Side-chain swaps in a nanobody against a mycobacterial receiver domain

The target is the cyclic-phosphate processing Receiver domain-containing protein from Mycobacteriales.

Target sequence: MAPDVVGNRLKFSGRSAPVPVLSPPMKLFVDDLRDPPDTTWTVVRTSAEALEILRSGVLVTDLSLDHDLGGDDTSRPVVLYLAEYGGWPAIVRVHSANPVGIEWLTGMVERYGPGVSR

Starting nanobody: QVQLQESGGGLVQAGGSLRLSCAASRSIDDFFLVNWYRQPPGMQRELVATIFTSGNLFYADSVKGRFTISRDRARNTVYLQMNSLKPEDTGVYYCNAEELSRSGIYGNEYWGQGTQVTVSS

Structure prediction before any mutation:
Amino acid sequence: MAPDVVGNRLKFSGRSAPVPVLSPPMKLFVDDLRDPPDTTWTVVRTSAEALEILRSGVLVTDLSLDHDLGGDDTSRPVVLYLAEYGGWPAIVRVHSANPVGIEWLTGMVERYGPGVSR
Amino acid sequence: QVQLQESGGGLVQAGGSLRLSCAASRSIDDFFLVNWYRQPPGMQRELVATIFTSGNLFYADSVKGRFTISRDRARNTVYLQMNSLKPEDTGVYYCNAEELSRSGIYGNEYWGQGTQVTVSS
């Protein structure tokens, strides 16, 4: 019952039904410089990378956010996406040192999401 | 500078309806979202409804099915239609708008002065 994979697509001969590809749940750490506390986290360095993952339909169970992501980039677009479209990870943390950024991110997560975890 | 002006509050019997308006001094498409909040007597301010730039909507559970947020872009106005009003809907209703600066570090946040809604039994 193991299907062949051709590129990133499943193939079956004949009248096969499609087989869904399941990904394991992900813990997502968003920070342009710092590494996560352990190797169970997937690290992304930009808001665009974080959004690509969230839009992909991969189940993200934990999200940890820095605010400032280098240059003009921040994690605000990530939180705006989740506020508007839902699909919040069950656990959301903010690990920024920017007090204005912390306040803004936390306010959005409290209003529209599951609230900020420790 | 952005000014938000609420109107349409008043005294209404339980089961009645009111429509609140929030007129903005600038295009409402400049904001990522516009909220209605309310503050019941002696309580903390609470979120009631949100309209996002996309047109997607959010409602607090306590008002779903009874309240409708909408907008008129030509008039730079956001509305809250409140039907089947209950005494627990009594409070000051505030319009709030948020925009994201181009740098992404600050979001400018704007508040109206509020409009009183009183629902009698």

All structures and binding outcomes here are computed, not measured. Numbering runs sequentially along each chain, without an antibody scheme.

The nanobody starts against a largely helical surface. Its Asn35 and Thr50 hydrogen-bond to target Tyr112, while its Leu47, Thr50, Phe52 and Phe58 pack against that ring. In CDR2, Phe52 also covers target Ala83 and Glu84, and Ser54 hydrogen-bonds to Glu84. Binder Tyr37 and Glu98 engage target Arg111, and Phe32 rests on target Leu80. In CDR3, the Ile105 backbone bonds to target Arg76, and Tyr106 touches target Val100.

Each trial alters the nanobody and is compared with the parent sequence, the best design so far.

Trial 1. Problem: What follows from T50W in CDR2 with Y106M and G107I in CDR3? Solution: The set is predicted to be harmful. No reliable pose emerges, so new contacts are unknown. Tryptophan may crowd target Tyr112, where Thr50 made a hydrogen bond, but the CDR3 swaps could also be responsible.

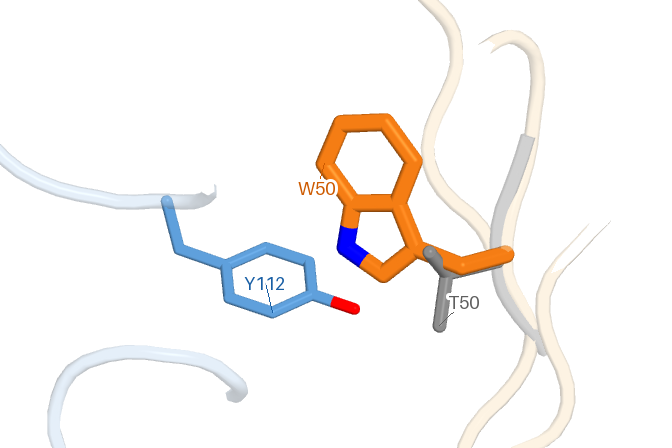
T50W overlaid on the earlier pose by target Tyr112, with the old side chain gray, the new orange and the target blue. Throughout, dashed lines are the polar contacts of just the one model drawn; a bond that most other predictions lack is treated as absent in the text.

Trial 2. Problem: How does F58V in CDR2 fare? Solution: It is predicted to be harmful, and its pose is uncertain. Phe58 lay against target Tyr112, and valine is probably too short to reach the target usefully.

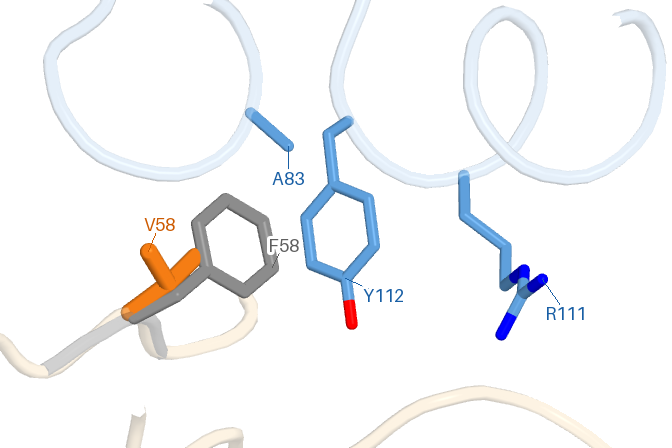
F58V overlaid on the earlier pose, with target Ala83, Arg111 and Tyr112.

Trial 3. Problem: What do F52L in CDR2 and G104S in CDR3 do together? Solution: They are predicted to be very harmful. The model settles on no dependable pose. Phe52 spanned target Ala83, Glu84 and Tyr112, while Gly104 grazed target His67, Thr74 and Arg76. Either losing the ring or filling the glycine's space could be costly.

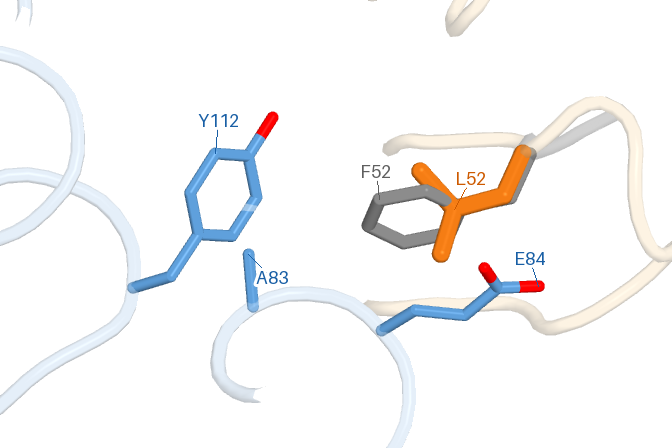
F52L overlaid on the earlier pose, with target Ala83, Glu84 and Tyr112.

Trial 4. Problem: What does F58K do? Solution: This swap is predicted to be harmless, though it is not kept. In a shifted pose, lysine gives up the ring's contact with target Tyr112 and hydrogen-bonds to the target backbone at Ala83 and Glu84. Binder Glu109 gains a salt bridge to target Arg111, but Thr50 leaves target Tyr112. Gains and losses seem to cancel.

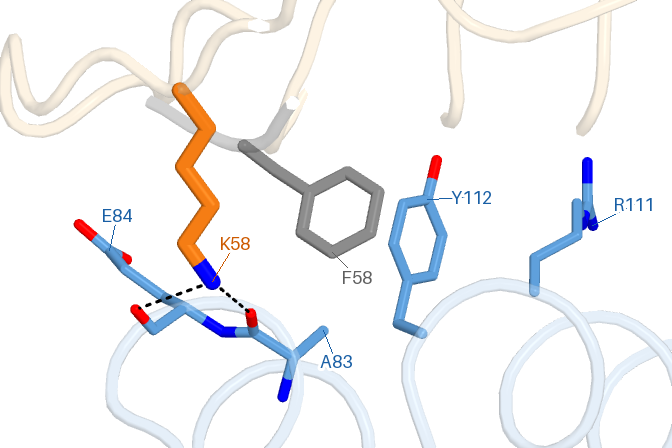
F58K with target Ala83, Glu84, Arg111 and Tyr112.

Trial 5. Problem: What comes of S54T in CDR2? Solution: The swap is predicted to be harmful, with no trustworthy pose. Ser54 hydrogen-bonded to target Glu84. Threonine retains a hydroxyl, so its extra methyl may fit poorly here.

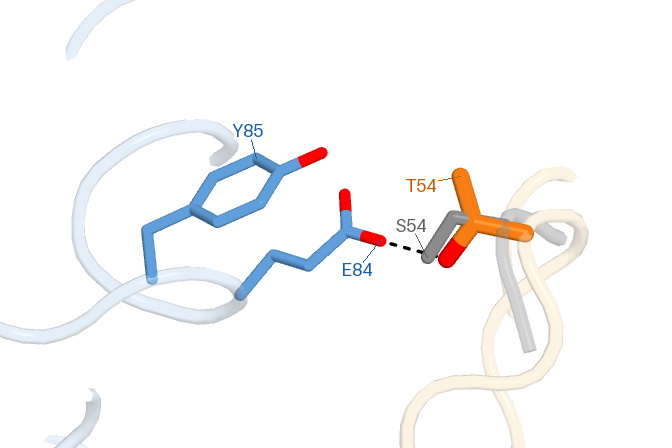
S54T with target Glu84 and Tyr85.

Trial 6. Problem: How does L33A in CDR1 combine with I105L and G107S? Solution: The trio is predicted to be harmless, and the parent sequence stays. Ala33 and Ser107 only brush the target, and Leu105 preserves the backbone bond to target Arg76. As the pose moves, binder Phe32 gains target Ala83, Met108 and Tyr112, perhaps compensating for Leu47 and Thr50 leaving that tyrosine.

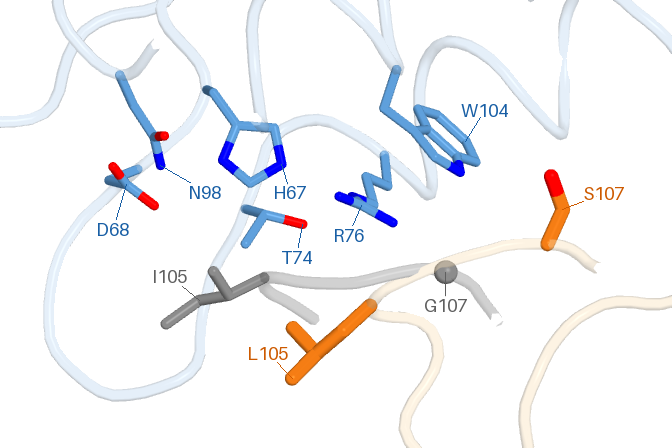
I105L and G107S with target residues including Thr74, Arg76 and Trp104.

Trial 7. Problem: What about L33A with T53R in CDR2 and Y106D? Solution: Together they are predicted to be helpful, and all three enter the parent sequence. Asp106 gives up target Val100, while Ala33 and Arg53 make only glancing contacts. The pose shifts, bringing binder Phe32 and Ser54 against target Glu84, though Thr50's hydrogen bond and Phe58's packing on target Tyr112 disappear. The closer fit at Glu84 may explain the gain, but no single swap can be credited.

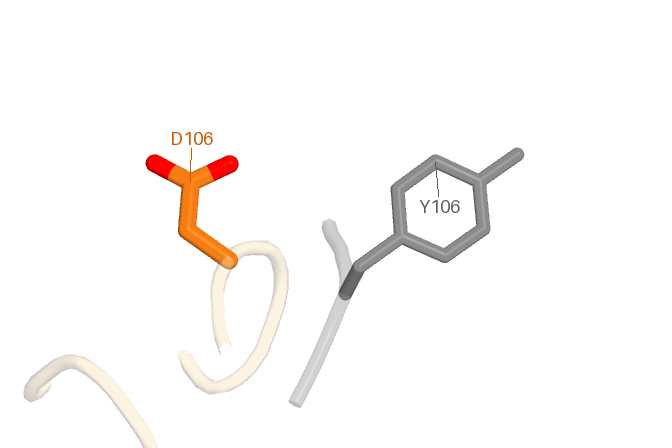
Y106D with the old binder overlaid on the new pose and no target residue near enough to draw.

Trial 8. Problem: What happens when this parent sequence takes F58K and I105L? Solution: The pair is predicted to be very helpful and is carried forward. Where Phe58 had no lasting contact, lysine lies along target Tyr112 and hydrogen-bonds to its backbone. Leu105 packs against target Arg76, which isoleucine only skimmed. Both appeared in neutral trials earlier, so their value probably depends on the surrounding sequence and pose.

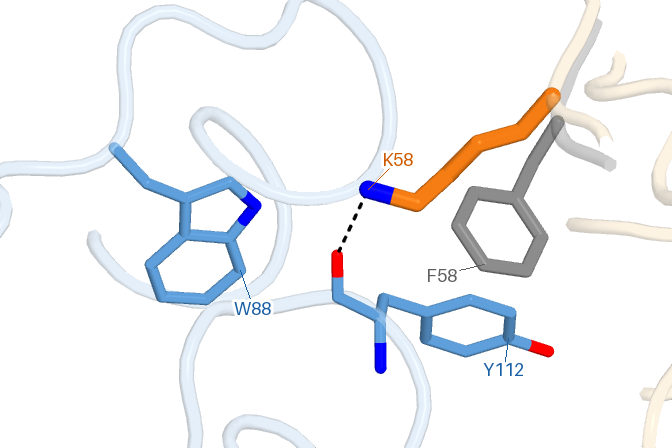
F58K with target Trp88 and Tyr112.

Trial 9. Problem: What is the effect of N35G in CDR1? Solution: It is predicted to be harmless and is not adopted. The hydrogen bond to target Tyr112 vanishes, while binder Phe32 gains target Met108. That bond appears dispensable, perhaps because other residues still hold the tyrosine.

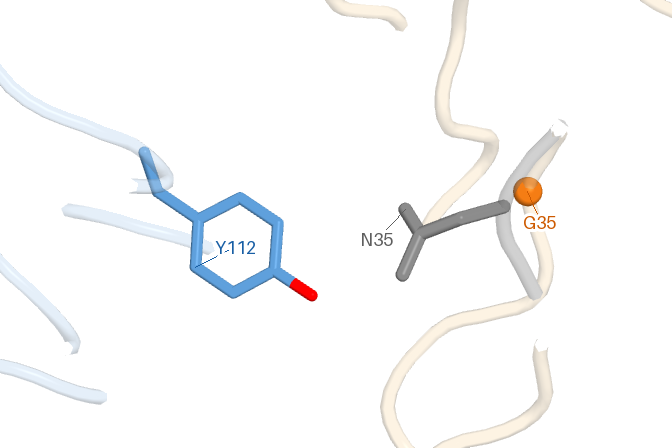
N35G with target Tyr112.

Trial 10. Problem: How does S54Y fare? Solution: This swap is predicted to be very harmful. Tyrosine keeps the backbone bond to target Glu84 but loses serine's side-chain bond and its packing on target Tyr85. Binder Lys58 also stops packing on target Tyr112, and the salt bridge from Glu109 to target Arg111 breaks. As with threonine, extra bulk seems unwelcome.

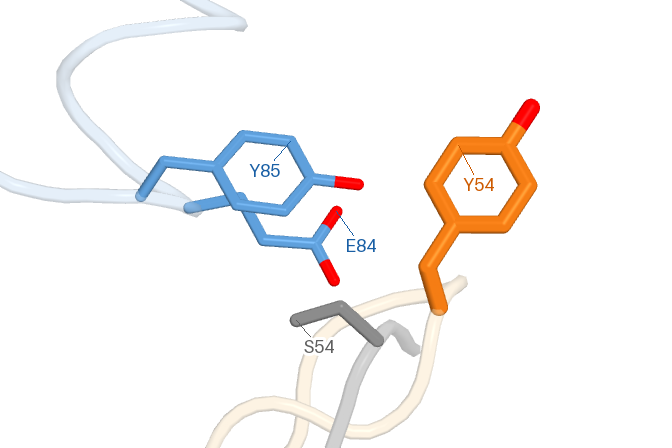
S54Y with target Glu84 and Tyr85.

Trial 11. Problem: What does S103D in CDR3 change? Solution: It is predicted to be harmless, leaving the parent sequence in place. Both side chains merely skim target Thr74, Arg76, Pro77 and Leu80, and the new charge forms no salt bridge.

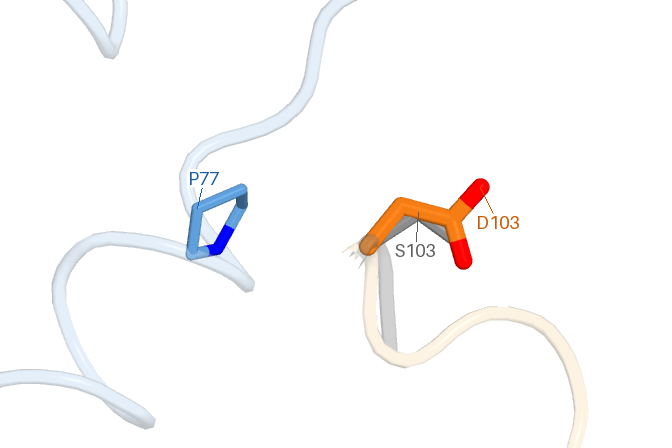
S103D with target Pro77.

Trial 12. Problem: What follows from N56T in CDR2? Solution: The prediction is that it is harmful. Threonine keeps asparagine's hydrogen bond to the backbone of target Glu84 and even adds packing there, so the contacts do not explain the result.

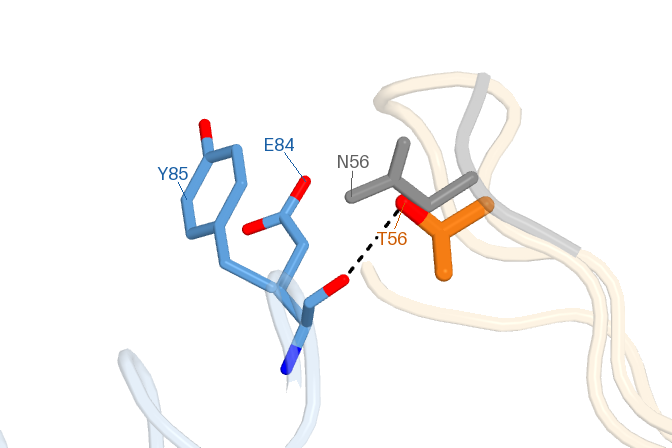
N56T with target Glu84 and Tyr85.

Trial 13. Problem: What does G104I do? Solution: It is predicted to be very harmful. Glycine's backbone bond to target Arg76 is lost, the pose moves, and binder Leu105 and Lys58 lose their packing. The loop probably needs glycine's small size or flexibility to approach the arginine.

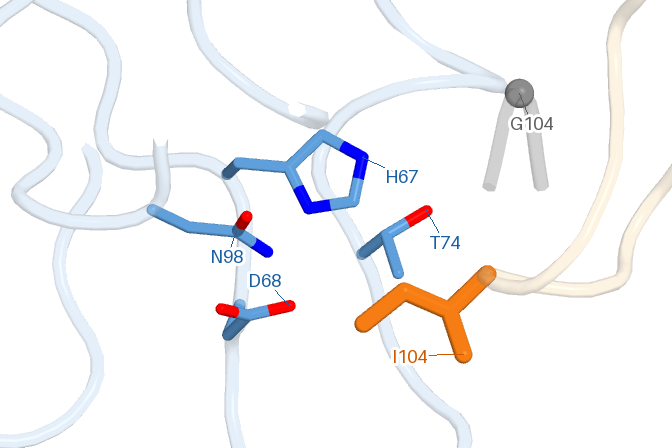
G104I with the old binder overlaid on the new pose, near target His67, Asp68, Thr74 and Asn98.

Trial 14. Problem: How do N56R, E98F in CDR3 and S103D act together? Solution: The combination is predicted to be very harmful. Arg56 adds packing on target Glu84 and Tyr85, and Asp103 drifts out of contact. Phe98 touches target Met108 but forfeits glutamate's salt bridge to target Arg111 and hydrogen bond to target Tyr112. Those losses are the likeliest cause, though E98F is not tested alone.

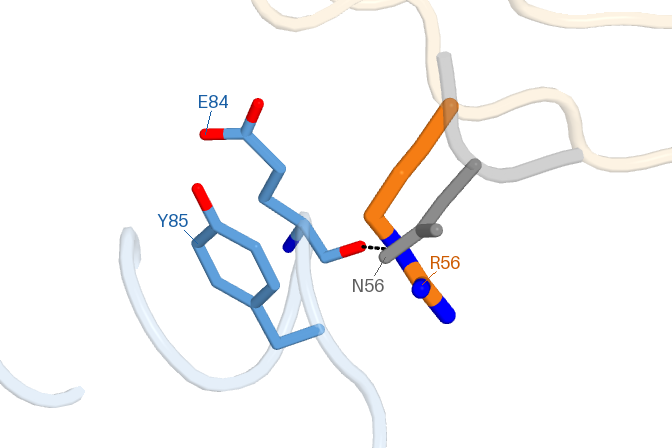
N56R with target Glu84 and Tyr85.

Trial 15. Problem: What results from R53Y, E98D and S103V? Solution: These swaps are predicted to be very harmful. The shorter Asp98 retains both polar links but no longer packs on target Tyr112. Val103 meets target Asp72, Tyr53 makes no lasting contact, and neighboring Ser54 loses its backbone bond and packing at target Glu84. A loosened CDR2 may matter, but the blame cannot be divided.

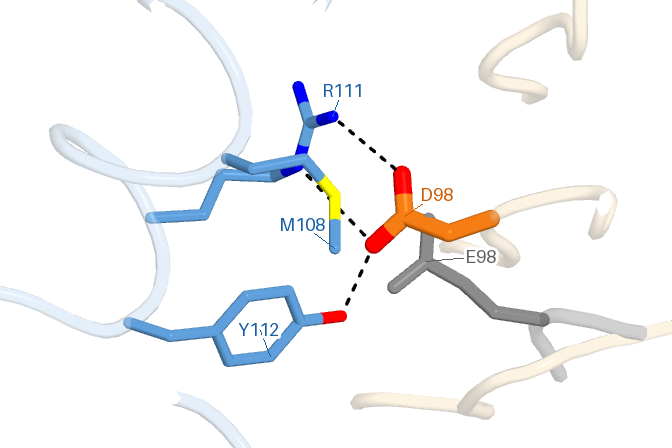
E98D with target Met108, Arg111 and Tyr112.

Trial 16. Problem: What does N56R do alone? Solution: It is predicted to be helpful and joins the parent sequence. Asparagine bonded to the backbone of target Glu84, whereas the longer arginine also bonds to that of Ala83 and packs on Tyr85 and Gly86. Binder Arg53 gains a salt bridge to target Glu84, while Glu109 loses its bridge to target Arg111. This suggests that the other swaps drove the loss in trial 14.

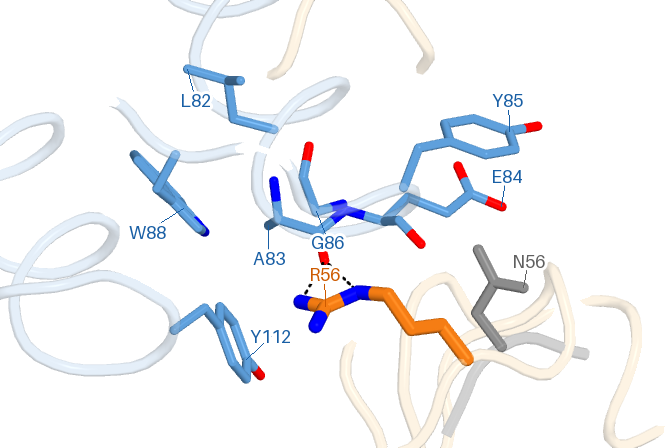
N56R with target residues including Ala83, Glu84, Tyr85 and Gly86.

The best design carries L33A, T53R, N56R, F58K, I105L and Y106D. It has a confidently modelled interface and is predicted to bind far better than the start.

Final sequence: QVQLQESGGGLVQAGGSLRLSCAASRSIDDFFAVNWYRQPPGMQRELVATIFRSGRLKYADSVKGRFTISRDRARNTVYLQMNSLKPEDTGVYYCNAEELSRSGLDGNEYWGQGTQVTVSS

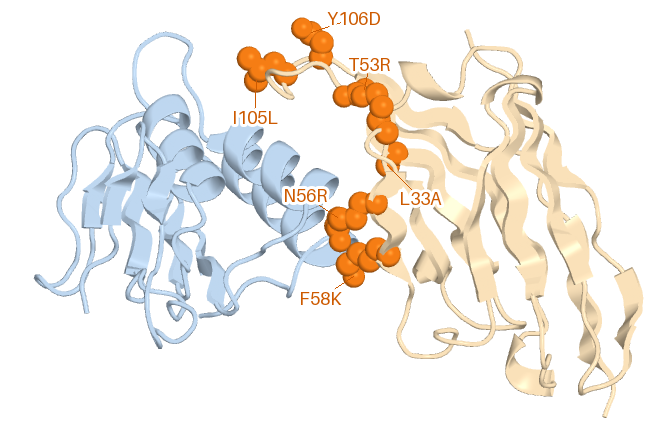
The final complex, with the target pale blue, the binder pale orange and the changed side chains as orange spheres.

The predictions favor a binder that grips target residues Ala83 to Gly86 alongside Arg111 and Tyr112. On the binder, that means aromatic rings at 32 and 52, a small serine at 54, and long, basic side chains at 53, 56 and 58 to meet the target's Glu84 and backbone. Glu98 links target Arg111 and Tyr112, while Gly104 and Leu105 hold target Arg76. Support for 32, 52, 53, 98 and 105 comes only from contacts or combined swaps. Gly35 and Asp103 are each tolerated. The predictions argue against bulk at 54 or 104, threonine at 56, valine at 58 and, less certainly, replacing Phe52 or Glu98.